Nanobody design against a phage tail terminator-like protein

The target was a phage tail terminator-like protein from Gammaproteobacteria, possibly a single domain of it. The site lay mainly on a helical stretch that mixed acidic and hydrophobic side chains, with neighboring loop and strand residues at its edges.

Target sequence: NRLTQHMFDFDQAQSDIDVRYTNTNHKINTDRPWLKFTINMGQQQVSSIASNPLIRQDGMIDIQIFVGTNTDTLEGYTIADLLIDHFVYAGVEDVVINPPTITSTPRENYYQINVKFPFTYL

Starting nanobody (VHH) sequence: QVQLQESGGGLVQAGGSLRLSCAVSGISASHGTTYWYRQAPGKQRELVAIIGRYFPPLYADSAKGRFTISRDNTKNTVYLQMDNLKPEDTAVYYCNAKASLKNYWGQGTQVTVSS

Numbering runs sequentially along each chain and follows no antibody scheme. All structures and outcomes here were computed predictions, and none was measured in a laboratory.

In the starting model, the binder's CDR1 residues Thr33 and Tyr35 hydrogen-bonded to target Asp81. In CDR2, Arg53 formed salt bridges with target Asp81 and Asp85, while Tyr54 and Phe55 lay against a mostly nonpolar patch. Binder Leu47, Ile50 and Leu58 gathered around target Leu74, and Leu101 of CDR3 rested on target Asp85 and Ala90. Each candidate was made from, and compared with, the best design so far, called the reference.

Candidate 1. The H31D/K98L variant was predicted to bind about as well as the reference. Binder position 31, in CDR1, only grazed target Tyr89 as either histidine or aspartate. In CDR3, Lys98 had made marginal contact with target Asp81, Leu82 and Asp85, whereas leucine packed against them. Binder Arg53 and Leu101 also gained backbone-mediated hydrogen bonds. The added contacts brought no net benefit, and the starting design remained the reference.

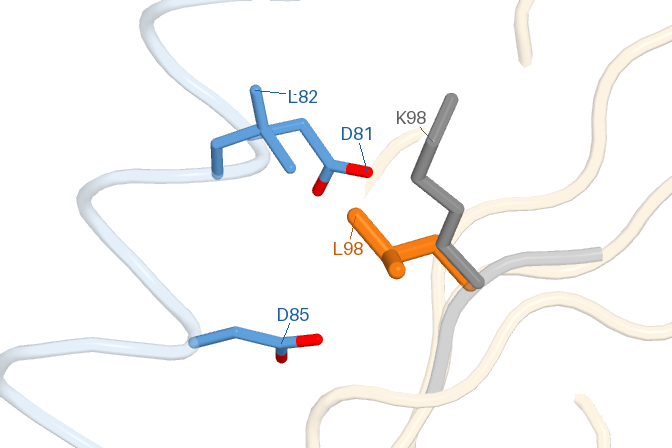
K98L beside target Asp81, Leu82 and Asp85, with the old side chain in gray, the new one in orange and target residues in blue. Only one of the repeated predictions is pictured each time, with dashes for its possible hydrogen bonds; the text counts only contacts that most of the models share.

Candidate 2. The computed effect of Y54V/L101G on binding was unfavorable. Binder Tyr54 had packed on target Ile84, Pro99 and Pro100 and hydrogen-bonded to Tyr89, while binder Leu101 had covered target Asp85 and Ala90. The variant could not be placed with confidence. Both changes removed side-chain bulk from contacting positions, so either could have been responsible.

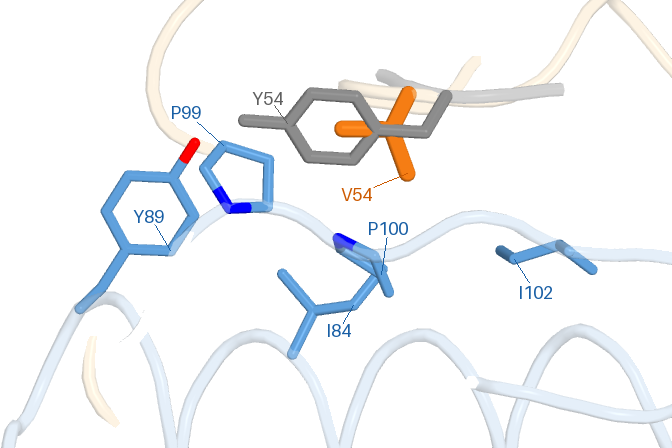
Y54V with target Ile84, Tyr89, Pro99, Pro100 and Ile102.

Candidate 3. The model estimated that Y35H/Y54L diminished binding. Binder Tyr35 had packed on target Thr78 and hydrogen-bonded to Asp81, which the shorter histidine might not reach. Leucine kept position 54 hydrophobic but lacked the flat ring that suits packing against prolines. No reliable pose emerged to test either explanation.

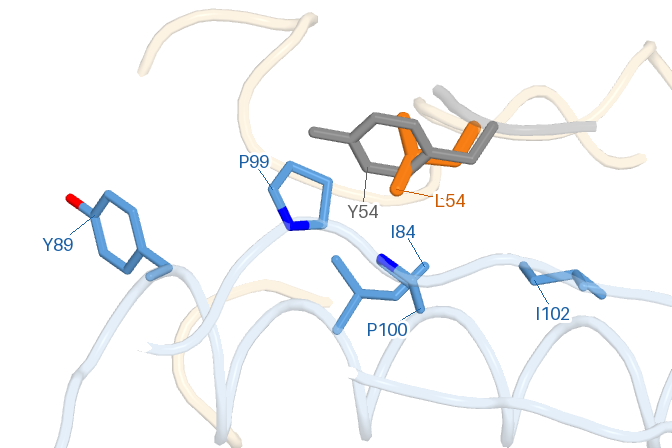
Y54L near target Ile84, Tyr89, Pro99, Pro100 and Ile102.

Candidate 4. With Y35N/Y54V, predicted binding weakened. The same two binder tyrosines gave way to still smaller residues, and the placement was again uncertain. Asparagine can donate a hydrogen bond, but plausibly fell short of target Asp81, and valine offered less surface to the target's prolines.

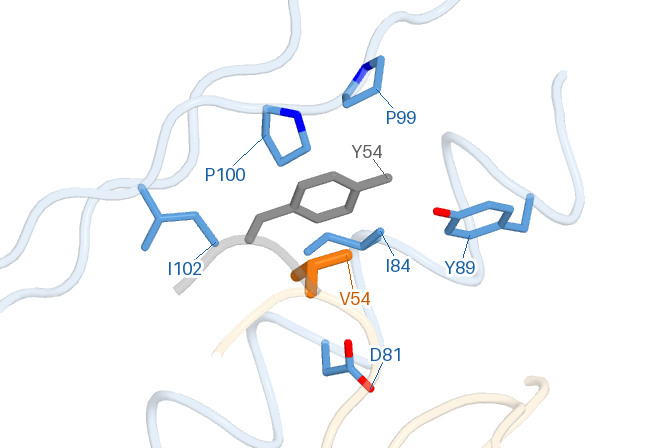
Y54V with target Asp81, Ile84, Tyr89, Pro99, Pro100 and Ile102.

Candidate 5. Put simply, H31F/T33R was expected to make the binder hold the target less tightly. Binder His31 had only skimmed target Tyr89, but Thr33 had both packed on and hydrogen-bonded to target Asp81. Although arginine complements that charge, it may have been too long for such a close contact. Without a credible pose, this remained an inference, and the phenylalanine could not be cleared.

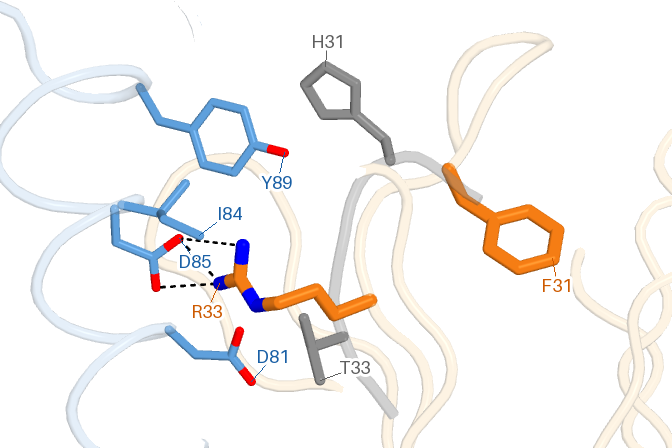
T33R and H31F with target Asp81, Ile84, Asp85 and Tyr89.

Candidate 6. The S100R/N103R variant was predicted to bind more avidly than the reference. Neither CDR3 change made a firm contact: Ser100 had brushed target Asp85, Arg100 brushed Asp85 and Tyr89, and position 103 had no steady partner before or after. Elsewhere, binder Lys98 took over the salt bridges to target Asp81 and Asp85 from Arg53, and binder Tyr35 stopped packing on target Thr78. Added positive charge near an acidic helix may have helped, though neither arginine was tested alone. This design became the reference.

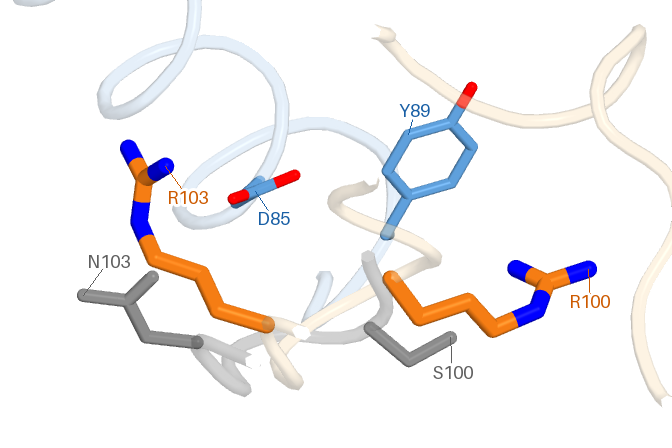
S100R and N103R with target Asp85 and Tyr89.

Candidate 7. For Y54M/K98R, the predicted effect on binding was strongly unfavorable. Binder Tyr54 had been packing on target Ile84, Pro99 and Pro100, and Lys98 pairing with the target's aspartates. Arginine preserved the charge, and methionine replaced a rigid ring with a flexible chain, yet no dependable pose was found. The earlier results made the loss of Tyr54 the likelier cause.

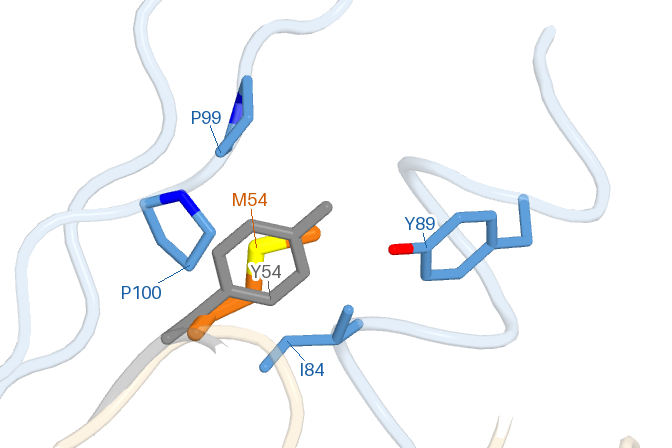
Y54M with target Ile84, Tyr89, Pro99 and Pro100.

Candidate 8. By the model's estimate, H31Y/Y54N greatly diminished binding. Binder His31 had little contact to lose at target Tyr89, whereas Asn54 put a small polar amide where a ring had covered target Ile84 and the prolines. That mismatch could explain why the complex was not confidently modelled.

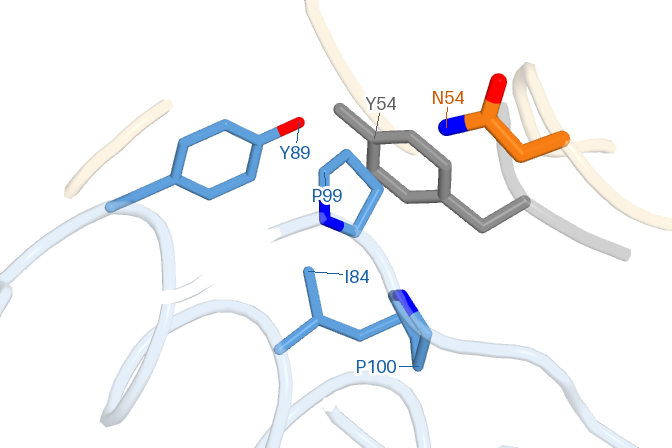
Y54N overlaid on the reference pose, with target Ile84, Tyr89, Pro99 and Pro100.

Candidate 9. With Y35W/R100G, computed binding weakened sharply. Tryptophan lacked the hydroxyl with which binder Tyr35 had reached target Asp81, and it was bulkier. Glycine removed the binder arginine near target Asp85 and Tyr89 and may have loosened CDR3. The pose was unresolved, and the two effects could not be separated.

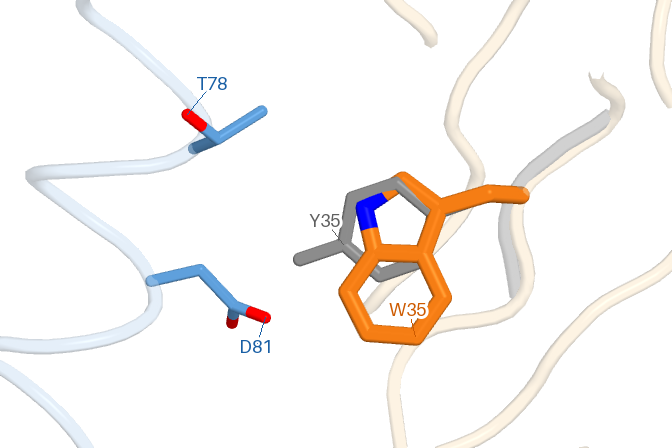
Y35W overlaid on the reference pose, with target Thr78 and Asp81.

Candidate 10. In short, Y35H/Y59R was expected to loosen the binder's grip. Binder Tyr59, in CDR2, had only a slight contact with target Leu74, while Tyr35 supplied a hydrogen bond to target Asp81. No trustworthy pose resulted, this time with Tyr54 intact. Histidine, asparagine and tryptophan had all appeared in weaker designs, suggesting that position 35 needed tyrosine's reach and shape.

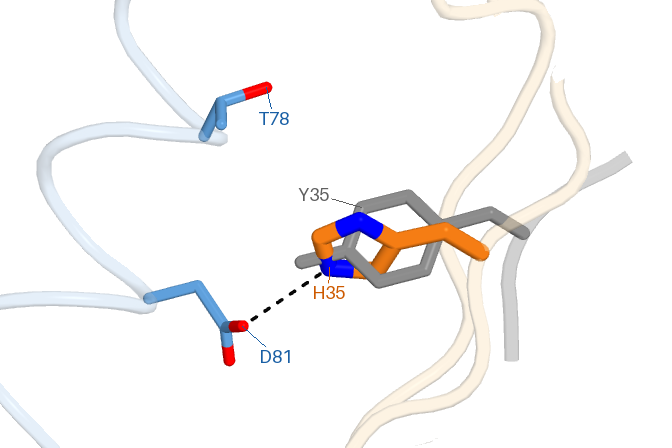
Y35H with target Thr78 and Asp81.

Candidate 11. The K98L/A99R variant was predicted to bind more avidly than the reference. Binder Leu98 traded lysine's salt bridges for packing on target Asp81, Leu82 and Asp85. Arg99 came lightly against target Asp85, where alanine had made no lasting contact. Binder Tyr35 packed on target Thr78 and Asp81, and the backbone of binder Arg100 hydrogen-bonded to Asp85, although Leu101 no longer packed there. Since K98L had brought no gain alongside H31D, leucine may have paid off only with arginines nearby to supply charge. Both changes were carried forward.

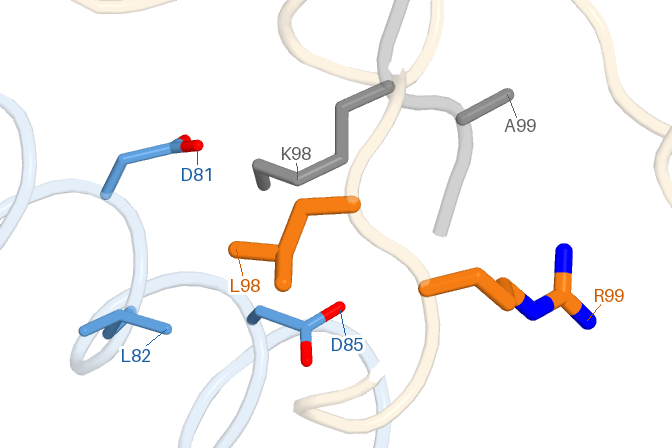
K98L and A99R with target Asp81, Leu82 and Asp85.

Candidate 12. The modelled effect of T33S/L101D on binding was favorable. Binder Ser33 kept threonine's hydrogen bond to target Asp81 but not its packing. Binder Leu101 had lain against target Phe10, Leu82 and His86; aspartate packed on and hydrogen-bonded to His86 and kept the backbone hydrogen bond to target Asp85. Binder Phe55 gained packing on target Asp81, Ile84 and Ile102, while Tyr35 lost its packing. These gains apparently outweighed placing Asp101 near the like-charged Asp85, and this design became the reference.

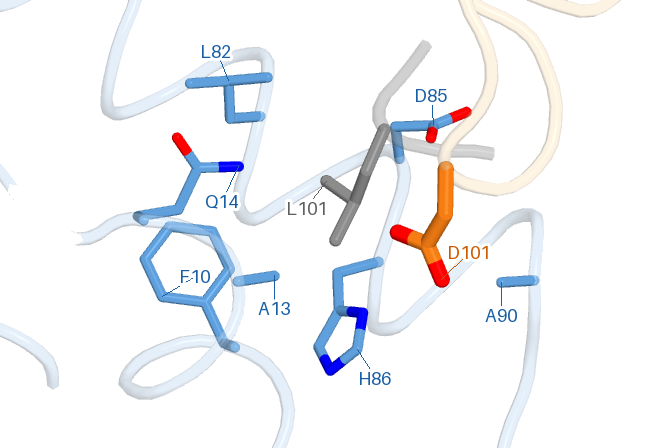
L101D among target Phe10, Leu82, Asp85, His86 and Ala90.

Candidate 13. The model estimated that Y54R/L58F greatly reduced binding. Both were CDR2 packing positions, with Tyr54 on target Ile84, Tyr89, Pro99 and Pro100, and Leu58 on target Leu74 and Tyr77. The variant had no convincing placement. A charged side chain probably suited the first patch poorly, and the larger phenylalanine may have crowded the second.

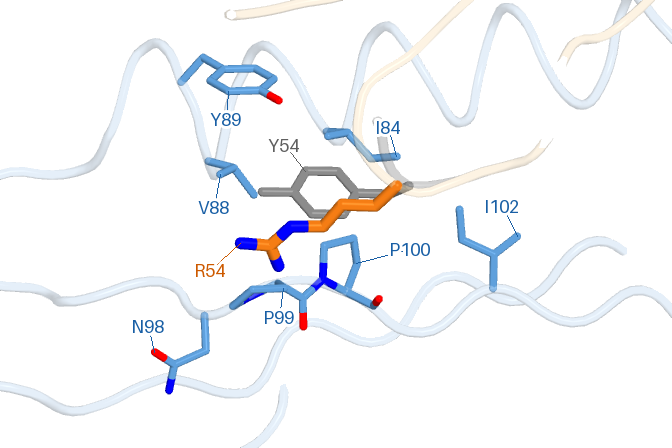
Y54R overlaid on the reference pose, with target Ile84, Val88, Tyr89, Pro99, Pro100 and Ile102.

Candidate 14. With G32W/L58F, predicted binding fell steeply. Binder Gly32, in CDR1, had grazed target Tyr89, but tryptophan found no stable partner. Binder Phe58 kept target Tyr77 and lost Leu74. Binder Phe55 also came off target Ile84, and Leu98 off Asp81 and Asp85. The larger residues seemed to disturb packing across the site, and a renewed salt bridge from binder Arg53 to target Asp81 did not compensate.

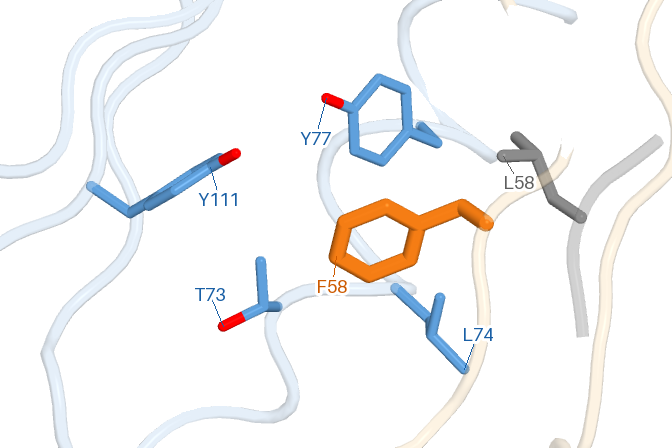
L58F with target Thr73, Leu74, Tyr77 and Tyr111.

Candidate 15. Put plainly, S33R/Y54I was expected to make the binder stick far less tightly. Arginine replaced the binder's short hydrogen-bond donor to target Asp81, and a branched aliphatic chain replaced its ring over target Ile84, Tyr89 and the prolines. The model settled on no clear pose, consistent with earlier difficulties at both positions.

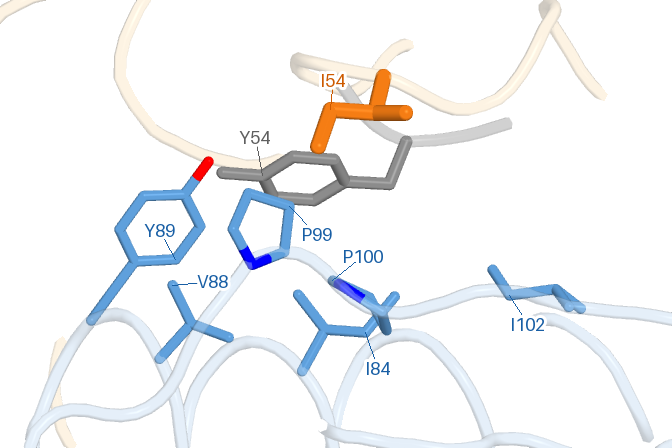
Y54I overlaid on the reference pose, with target Ile84, Val88, Tyr89, Pro99, Pro100 and Ile102.

Candidate 16. The S33K/I50L variant was predicted to bind much less avidly than the reference. Binder Ser33 had hydrogen-bonded to target Asp81, and Ile50 of CDR2 had packed on target Leu74. No reliable pose remained. Lysine, like arginine, was probably too long for position 33, though the altered branching at position 50 could also have mattered.

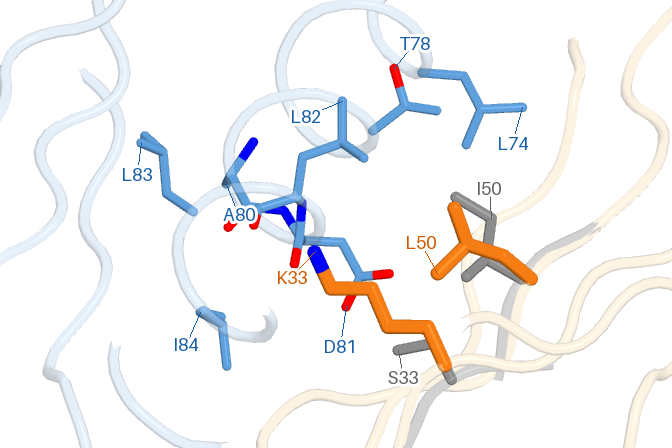
S33K and I50L overlaid on the reference pose, with target Leu74, Thr78, Asp81, Leu82 and Ile84.

Candidate 17. The computed effect of Y54R/L98F was strongly unfavorable to binding. The binder again lost its ring on the target's proline patch, and a bulkier residue replaced Leu98 against target Asp81, Leu82 and Asp85. The complex could not be modelled confidently. Because every design lacking Tyr54 had behaved this way, little could be inferred about Phe98.

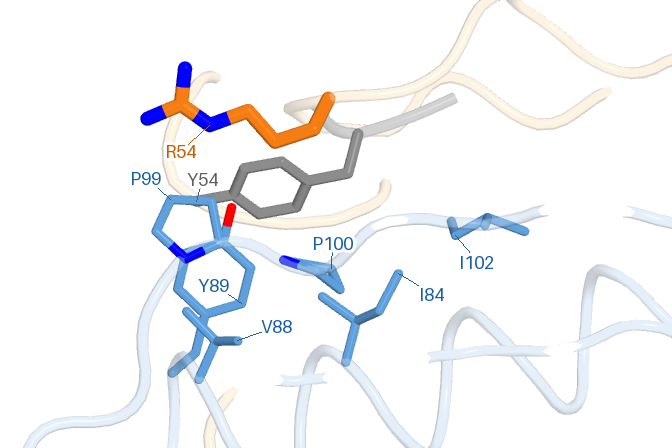
Y54R overlaid on the reference pose, with target Ile84, Val88, Tyr89, Pro99, Pro100 and Ile102.

Candidate 18. The model estimated that R99V/D101G diminished binding. Binder Val99 skimmed target Asp85 as arginine had, but without a complementary charge. Gly101 kept the backbone hydrogen bond to Asp85 and lost the contacts with target His86. Binder Phe55 left target Asp81 and Ile84, and Arg100 left Ala90, while Tyr35 regained packing. Relieving the repulsion from Asp85 was apparently not worth these losses.

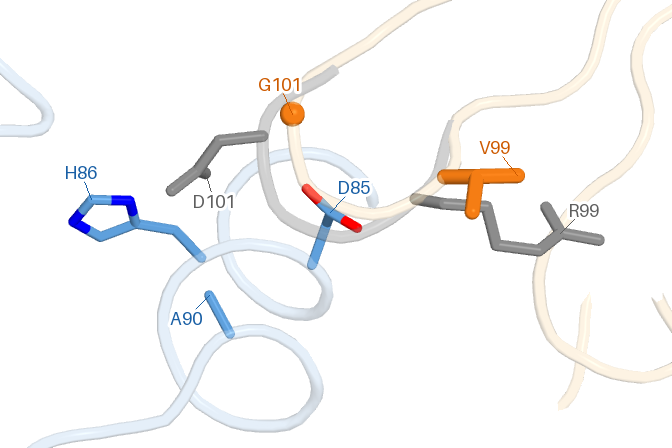
D101G and R99V with target Asp85, His86 and Ala90.

Candidate 19. With G32I/R99K, predicted binding weakened. Binder Ile32 lost glycine's faint contact with target Tyr89, and Lys99 kept a positive charge while only brushing target Asp85 and Tyr89. Binder Asp101, though unchanged, lost its hold on target His86. That may have been the cost, despite binder Arg53 regaining its salt bridges and Tyr35 packing on target Thr78.

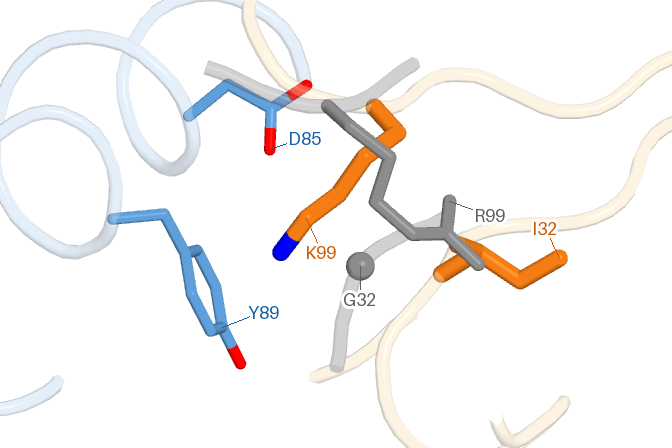
R99K and G32I with target Asp85 and Tyr89.

The best design overall was candidate 12, carrying T33S/K98L/A99R/S100R/L101D/N103R. It was predicted to bind far better than the start, with moderate confidence in the modelled interface.

Final sequence: QVQLQESGGGLVQAGGSLRLSCAVSGISASHGSTYWYRQAPGKQRELVAIIGRYFPPLYADSAKGRFTISRDNTKNTVYLQMDNLKPEDTAVYYCNALRRDKRYWGQGTQVTVSS

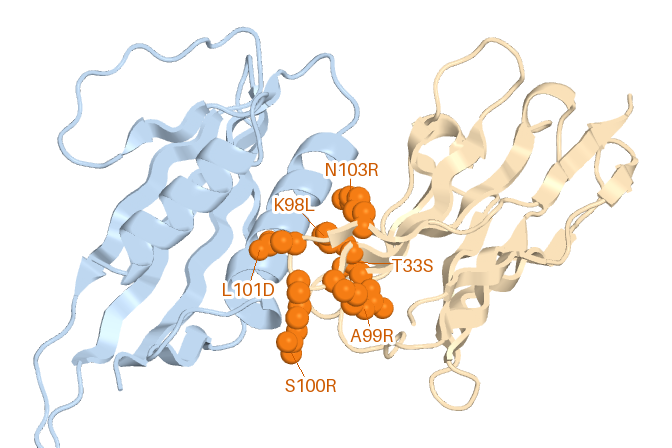
The whole final complex, with the target in pale blue, the binder in pale orange and side chains that differ from the start as orange spheres.

The predictions favored a binder that met target Asp81 with hydroxyl groups, from a small residue at position 33 and tyrosine at 35. They favored aromatic rings on the nonpolar patch, with Tyr54 over target Ile84, Tyr89, Pro99 and Pro100, and Phe55 over Asp81, Ile84 and Ile102. Target Leu74 was covered by the binder's aliphatic Leu47, Ile50 and Leu58. In CDR3, the preferred arrangement packed Leu98 around target Leu82, offered backbone hydrogen bonds from positions 100 and 101 to target Asp85, and set Asp101 against target His86, with arginines nearby.

The predictions disfavored designs that replaced Tyr35 or Tyr54, although no other aromatic was tried at 54. They also went against long basic residues at 33, bulky residues in place of Gly32, and phenylalanine at 58. Changes always came in pairs, so each of these attributions remained an inference. Salt bridges to the target's aspartates were a poor guide to predicted binding: the best design had no steady ones, and the candidates that restored them while losing packing elsewhere fared worse.